Side-chain changes in a nanobody against glutaredoxin

The target is glutaredoxin: MPAVRMYSTRICPYCMMAERLLNQKGVQVEKILIDHDREQMQKMIELTQRRTVPQIFIGEYHVGGYDDLVALEVAGKLDELLKAD

The starting nanobody, numbered sequentially rather than by an antibody scheme, is: QVQLQESGGGLVQAGGSLRLSCAASGRTFSIVFMGWYRQAPGKEREFVATILWDGVTGYADSVKGRFTISRDNAKNTVYLQMNSLKPEDTAVYYCAAENGKNGESPIFPEDWDYWGQGTQVTVSS

Modelled complex:
């Protein structure tokens, strides 16, 4: 099962919603808090070209934000990504 | 093309209450959350409270338990009920709104889409 990582801030409603959905799938999300960590913030921007949170990764796959995560779930593809090696 | 108008600020004694309102007008269908920020003299603008379209709320630790955010979707209006006010709550309170593109929020306040002009809240001892 691939690692699930999420760039987040301490006050982030969409991050909370994304984490809830992933927890319901039995996944423990590694949250990377960036609002007081300039190095991690810069890394997120380099990896995604975005200045927004959440930024969700399943293994090396960049999912995007909450709406992207929901879209994968609705399409029936999220479980496949979570089970991939 | 969204306009935000705050109201309800004023002068109040410590321990008192105020209710702020933020009315959104214009192309409001794309707004997915609204919230309140405040800025005291000589300080950075700070987060106070937020509410999403589905009722999920978040609060800064400094106001949790004293402030309540709520929403009237029919009026495109968000309220901030401020109870047990303290002199350190003195600030200009700004309403902000974000269209939440792709279920994401900017990490920097200056990148948010829409801001009101602010309403002064002054809490005297």

All structures and outcomes are computed rather than measured, with each effect reflecting how a model rates the interface.

The first variant has aspartate in place of Asn102, a CDR3 residue whose backbone hydrogen-bonds to that of target Asp67. It ranks about the same, so the starting design stays. The bond disappears and two negative charges become neighbors, perhaps offset by new links from binder Gly100 to target Tyr14 and binder Glu110 to target Arg51.

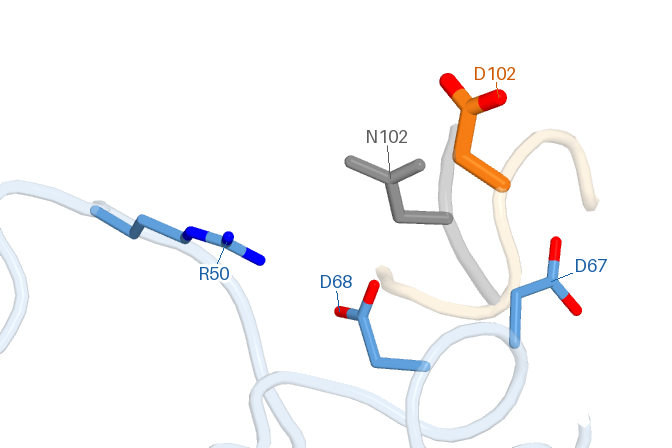
Aspartate (orange) in place of Asn102 (gray), with target Arg50, Asp67 and Asp68 (blue). Each close-up shows one of several predicted models, with close polar atoms joined by dashes; only those that persist from model to model count as bonds in the text.

Next comes histidine in place of Thr50, which grazes target Pro13 from CDR2. The predicted effect is neutral, and threonine stays. The histidine cannot be placed reliably, so the structure offers no explanation.

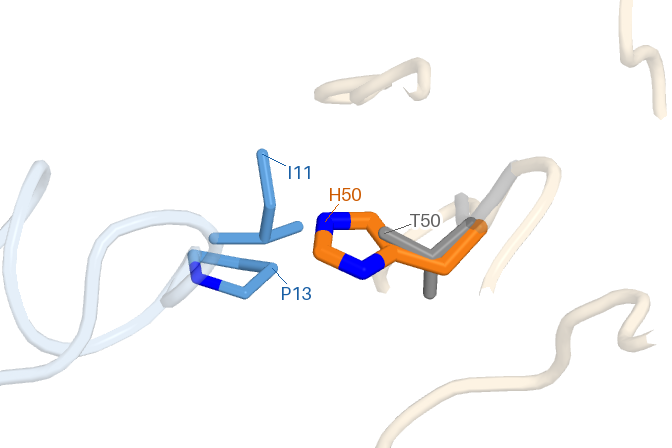
Histidine in place of Thr50, laid onto the earlier design's pose, with target Ile11 and Pro13.

In CDR3, methionine is tried in place of Gly103, whose backbone hydrogen-bonds to target Tyr66 and Asp67. This variant ranks worse and is dropped. Its modelled position is uncertain, but such a close backbone approach may leave little room for a side chain.

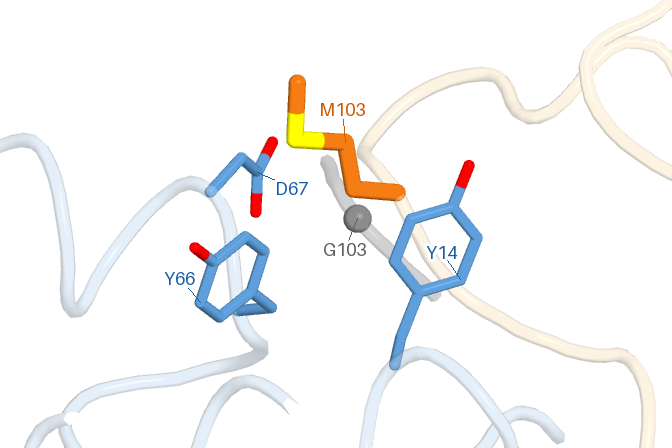
Methionine in place of Gly103, with target Tyr14, Tyr66 and Asp67.

Isoleucine in place of Gly103 puts a branched side chain at the same link to target Tyr66 and Asp67. The result is a predicted loss. The geometry is again unresolved, though crowding would account for both results.

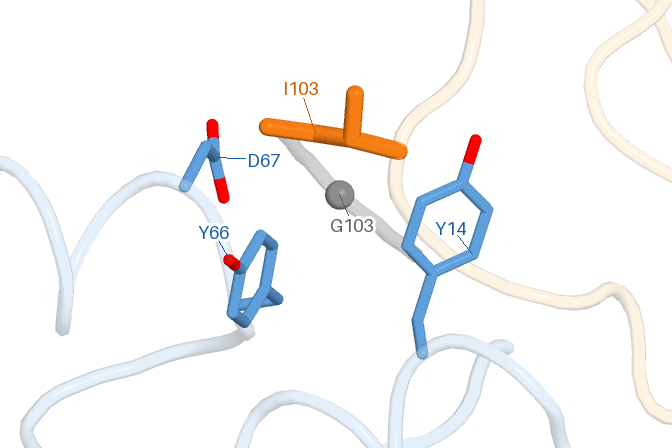
Isoleucine in place of Gly103, with target Tyr14, Tyr66 and Asp67.

Further along CDR3, methionine goes in place of Ser105, which shares a backbone hydrogen bond with target Val53. This variant is expected to be a stronger binder and becomes the best design so far. The bond survives, Met105 rests against target Cys12 and Pro13, and binder Glu110 gains a salt bridge to target Arg51. The flexible, nonpolar side chain probably covers a hydrophobic patch beyond serine's reach.

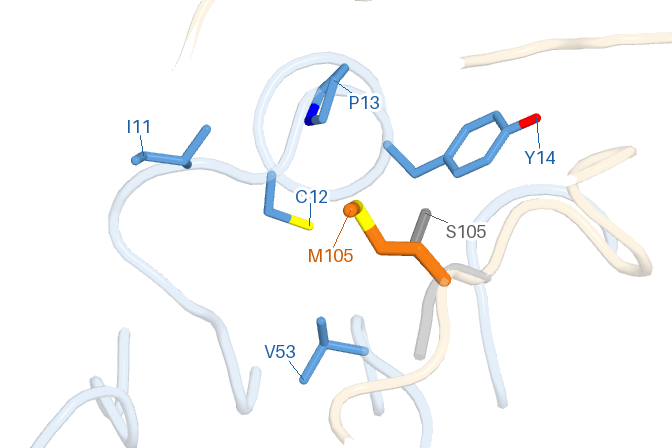
Methionine in place of Ser105, with target Ile11, Cys12, Pro13, Tyr14 and Val53.

The next change is asparagine in place of Asp54, a CDR2 residue with no consistent target contact. It ranks better and is carried forward. Asn54 only brushes target Met17, while binder Val56 now lies against target Pro13. Removing a charge may help the loop settle beside this nonpolar surface.

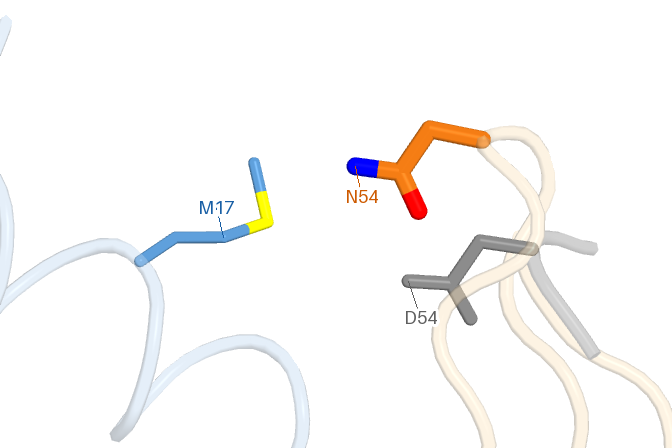
Asparagine in place of Asp54, with target Met17.

In CDR1, glycine goes in place of Val32, which leans on target Tyr14. The predicted effect is positive, and Gly32 joins Met105 and Asn54. Contact with Tyr14 becomes faint, and binder Phe108 loses contact with target Ile45. These losses do not explain the gain, though extra backbone freedom might.

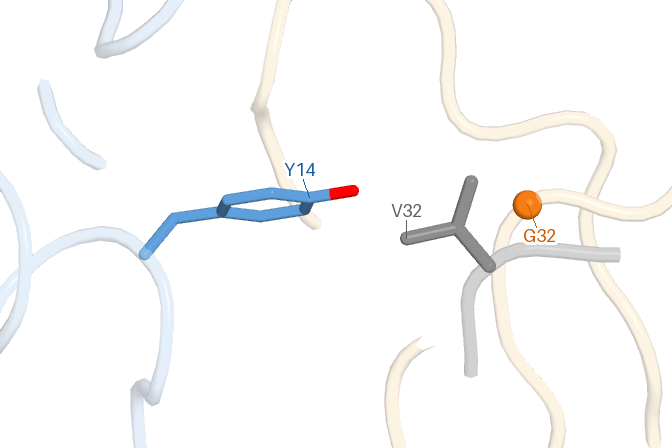
Glycine in place of Val32, with target Tyr14.

Threonine is then tried in place of Asp111, a CDR3 residue that forms a salt bridge with target Arg51 in the best design so far. The predicted loss is large, and aspartate stays. Thr111 makes no lasting contact, binder Phe108 and Glu110 also lose their hold on Arg51, and binder Asn102 loses its backbone bond to target Asp67. Despite new contacts with target Tyr14 and Met44, the loop seems to need this charge to organize itself around the arginine.

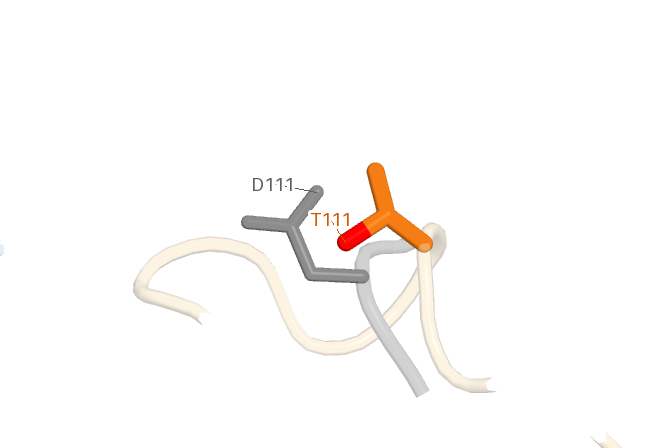
Threonine in place of Asp111, with the old binder laid onto the new pose.

Histidine in place of Thr50 returns in the updated design, where the threonine sits against target Pro13. Here it ranks worse and is set aside. His50 touches target Ile11 and Pro13, and binder Phe108 regains target Ile45. The added contacts do not account for a loss, but the larger polar ring may suit this nonpolar patch poorly.

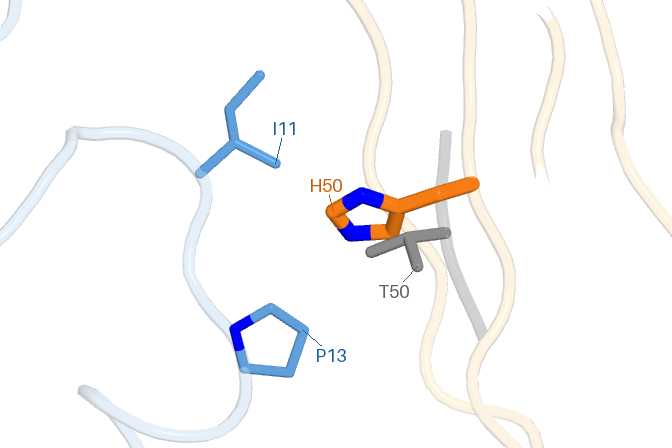
Histidine in place of Thr50, with target Ile11 and Pro13.

Another variant has lysine in place of Asn102, the backbone partner of target Asp67. The ranking is essentially unchanged, and asparagine is retained. Lys102 keeps the bond and adds another from its backbone to Asp67, but forms no salt bridge. Since aspartate is also neutral here, side-chain charge seems to matter little.

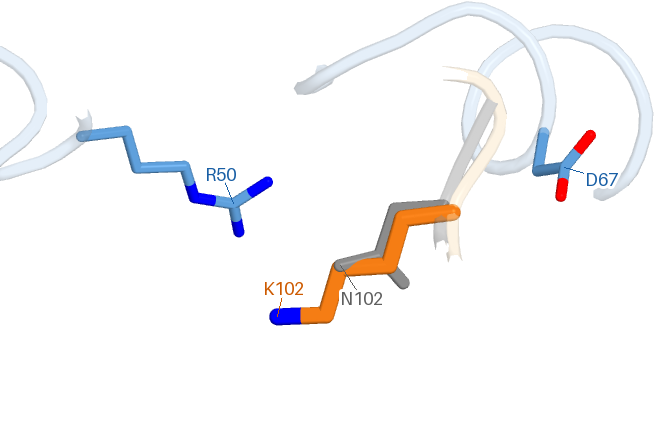
Lysine in place of Asn102, with target Arg50 and Asp67.

Alanine in place of Thr57 shortens a CDR2 residue that skims target Pro13 and Met16. It ranks about level and is not adopted. Ala57 still brushes Met16, and new contacts elsewhere with target Ile11 and Ile45 bring no net benefit. The position is probably peripheral.

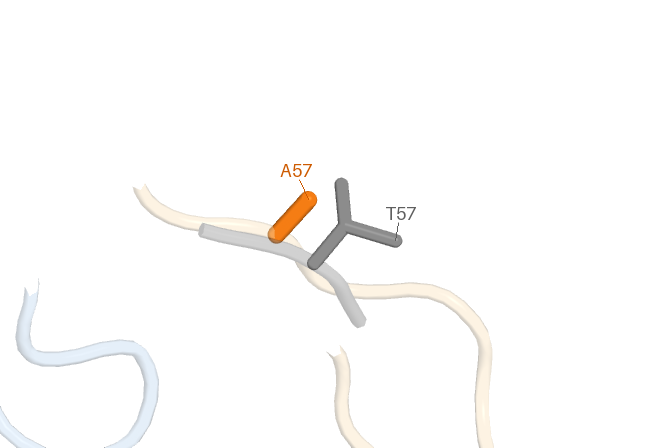
Alanine in place of Thr57.

Next is alanine in place of Ile107, a CDR3 residue nestled among target Ile34, Met41, Arg51, Thr52 and Val53, with a backbone bond to Arg51. It is expected to be a weaker binder, so isoleucine stays. Only that bond and the Val53 contact remain, and binder Asn102 loses its bond to target Asp67. A methyl group likely leaves this largely hydrophobic pocket underfilled.

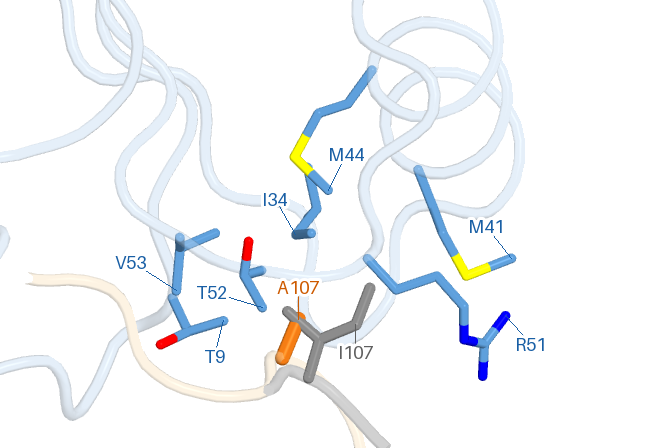
Alanine in place of Ile107, with target Thr9, Ile34, Met41, Met44, Arg51, Thr52 and Val53.

In CDR2, threonine goes in place of Leu52, which lies against target Pro13 and Tyr14. The predicted effect is negative, and the change is dropped. Thr52 has the same partners, so the contacts alone give no reason. A shorter, more polar side chain may cover their rings less well.

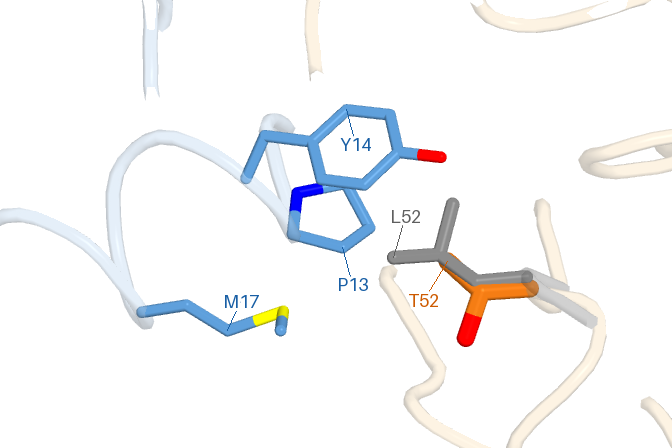
Threonine in place of Leu52, with target Pro13, Tyr14 and Met17.

Leucine in place of Pro106 alters a CDR3 residue in only light contact with target Arg51 and Thr52. It ranks far worse and is discarded. Leu106 presses on Thr52, but binder Ile107 loses target Val53, and binder Phe108 and Glu110 lose Arg51. Proline's rigid ring probably shapes the loop so that its neighbors can reach their partners.

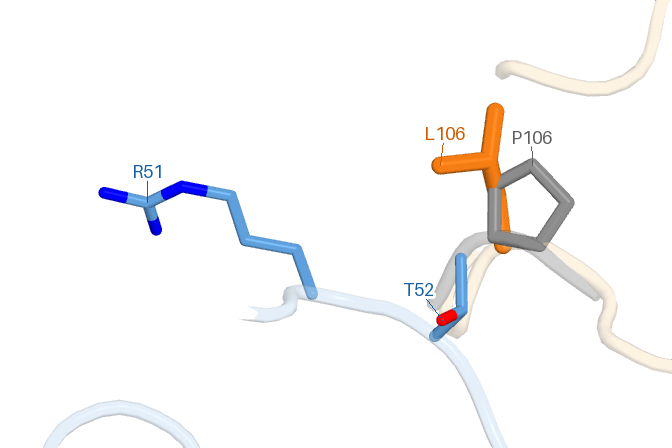
Leucine in place of Pro106, with target Arg51 and Thr52.

In CDR1, leucine is tried in place of Phe33, which rests on target Tyr14. The predicted gain is large, making this the best design so far. Leu33 contacts both Pro13 and Tyr14 of the target, and binder Met105 now reaches target Ile11. The smaller, branched side chain may fit this surface more snugly than a flat ring.

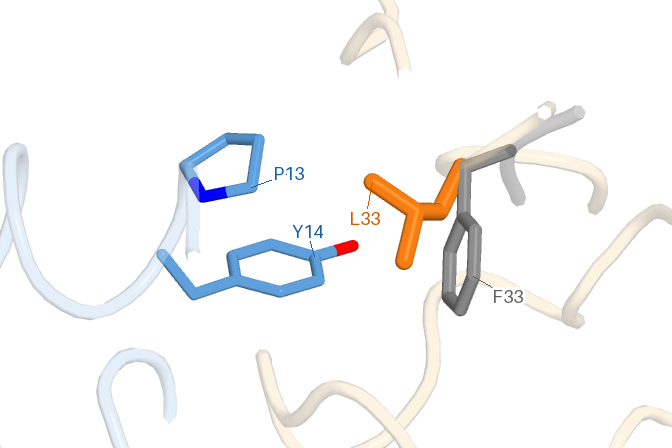
Leucine in place of Phe33, with target Pro13 and Tyr14.

Methionine in place of Gly100 adds a side chain where CDR3 grazes target Tyr14 and Asp67. No clear gain or loss is predicted, and glycine stays. Met100 only brushes Tyr14, while binder Val56 picks up target Met17. The new side chain apparently finds room but little to hold.

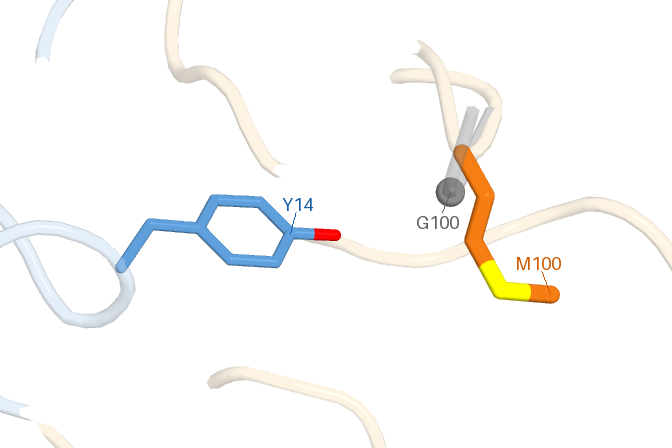
Methionine in place of Gly100, with target Tyr14.

Tryptophan in place of Leu52 revisits the CDR2 contact with target Pro13 and Tyr14. This variant is expected to be a much weaker binder and is not kept. Trp52 adds target Cys12 to those partners, but binder Leu33 and Thr50 lose Pro13, and framework Phe47 loses target Ile11. The bulky ring likely displaces its neighbors, outweighing new contacts elsewhere with target Tyr14 and Thr52.

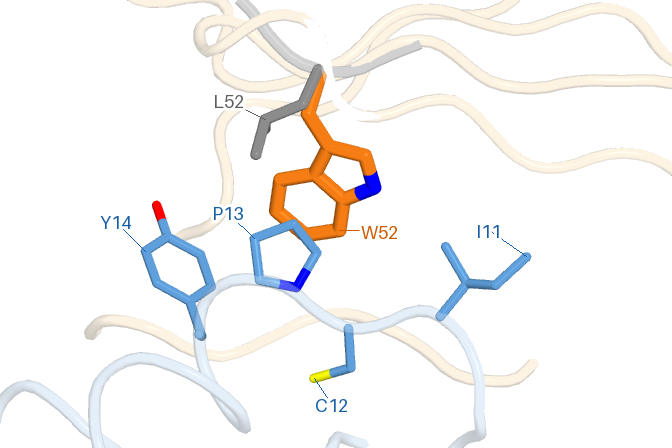
Tryptophan in place of Leu52, the old binder laid onto the new pose, with target Ile11, Cys12, Pro13 and Tyr14.

Arginine is tried in place of Gly103, whose backbone bonds to target Tyr66 and Asp67. It ranks far worse, so glycine remains. Arg103 contacts target Tyr14 and forms a salt bridge with Asp67, but the backbone bonds from binder positions 102 and 103 vanish. As with methionine and isoleucine, a side chain probably prevents the backbones from meeting.

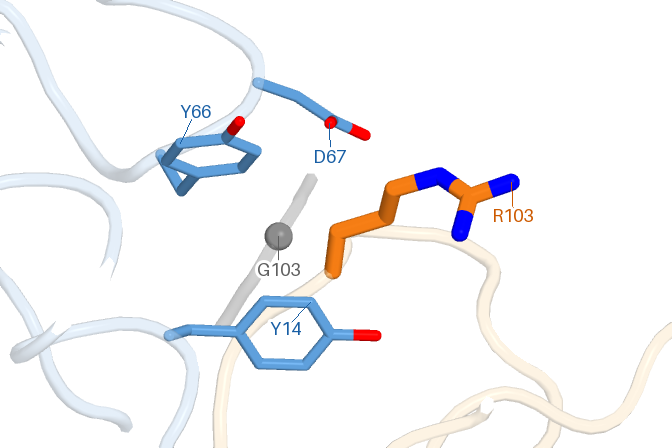
Arginine in place of Gly103, with target Tyr14, Tyr66 and Asp67.

Leucine in place of Ile107 moves the branch point of the side chain lying among target Ile34, Met41, Arg51, Thr52 and Val53. The predicted effect is neutral, and isoleucine is retained. Leu107 keeps the backbone bond to Arg51 and every partner except Thr52. Together with the alanine result, this suggests that nonpolar volume matters more here than exact shape.

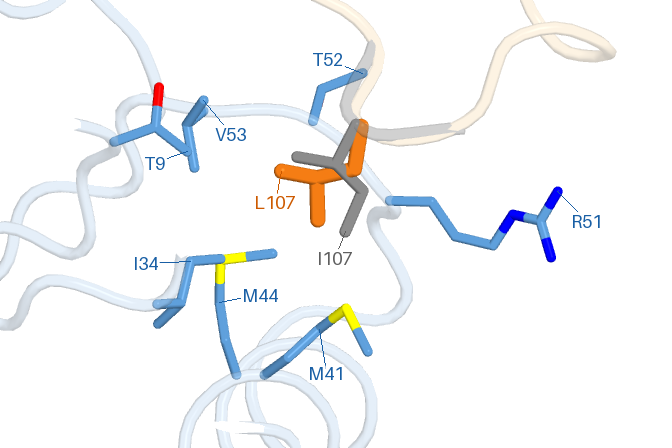
Leucine in place of Ile107, with target Thr9, Ile34, Met41, Met44, Arg51, Thr52 and Val53.

The best design overall carries Gly32, Leu33, Asn54 and Met105. It ranks far better than the start, and its interface is predicted with confidence.

Its sequence is: QVQLQESGGGLVQAGGSLRLSCAASGRTFSIGLMGWYRQAPGKEREFVATILWNGVTGYADSVKGRFTISRDNAKNTVYLQMNSLKPEDTAVYYCAAENGKNGEMPIFPEDWDYWGQGTQVTVSS

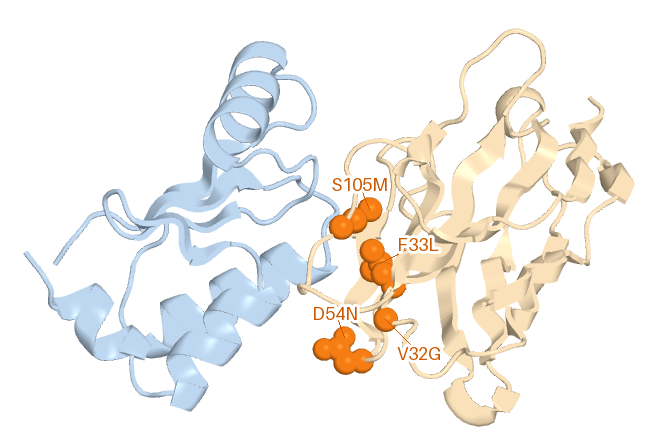
The final complex, with the target pale blue, the binder pale orange and side chains that differ from the start as orange spheres.

Against the target surface from Ile11 to Met17, the predictions favor medium-sized nonpolar side chains: leucine at binder positions 33 and 52 and methionine at 105, flanked by Phe47, Thr50 and Val56. Nearby, they prefer glycine to valine at 32 and uncharged asparagine to aspartate at 54. They disfavor both threonine and tryptophan at 52, and histidine at 50 is neutral at best.

In CDR3, the predictions favor glycine at 103 for backbone bonding to target Tyr66 and Asp67, proline at 106, isoleucine or leucine at 107 beside target Ile34 and Met41, and aspartate at 111, which joins Glu110 in pairing with target Arg51. Binder Glu104 also contacts target Arg50, Thr52 and Gln55, and binder Phe108 covers target Met41 and Ile45, though neither is varied. Binder positions 57, 100 and 102 tolerate the changes tried. The changes to avoid in CDR3 are a bulky side chain at 103, a small one at 107, and loss of the proline at 106 or the negative charge at 111.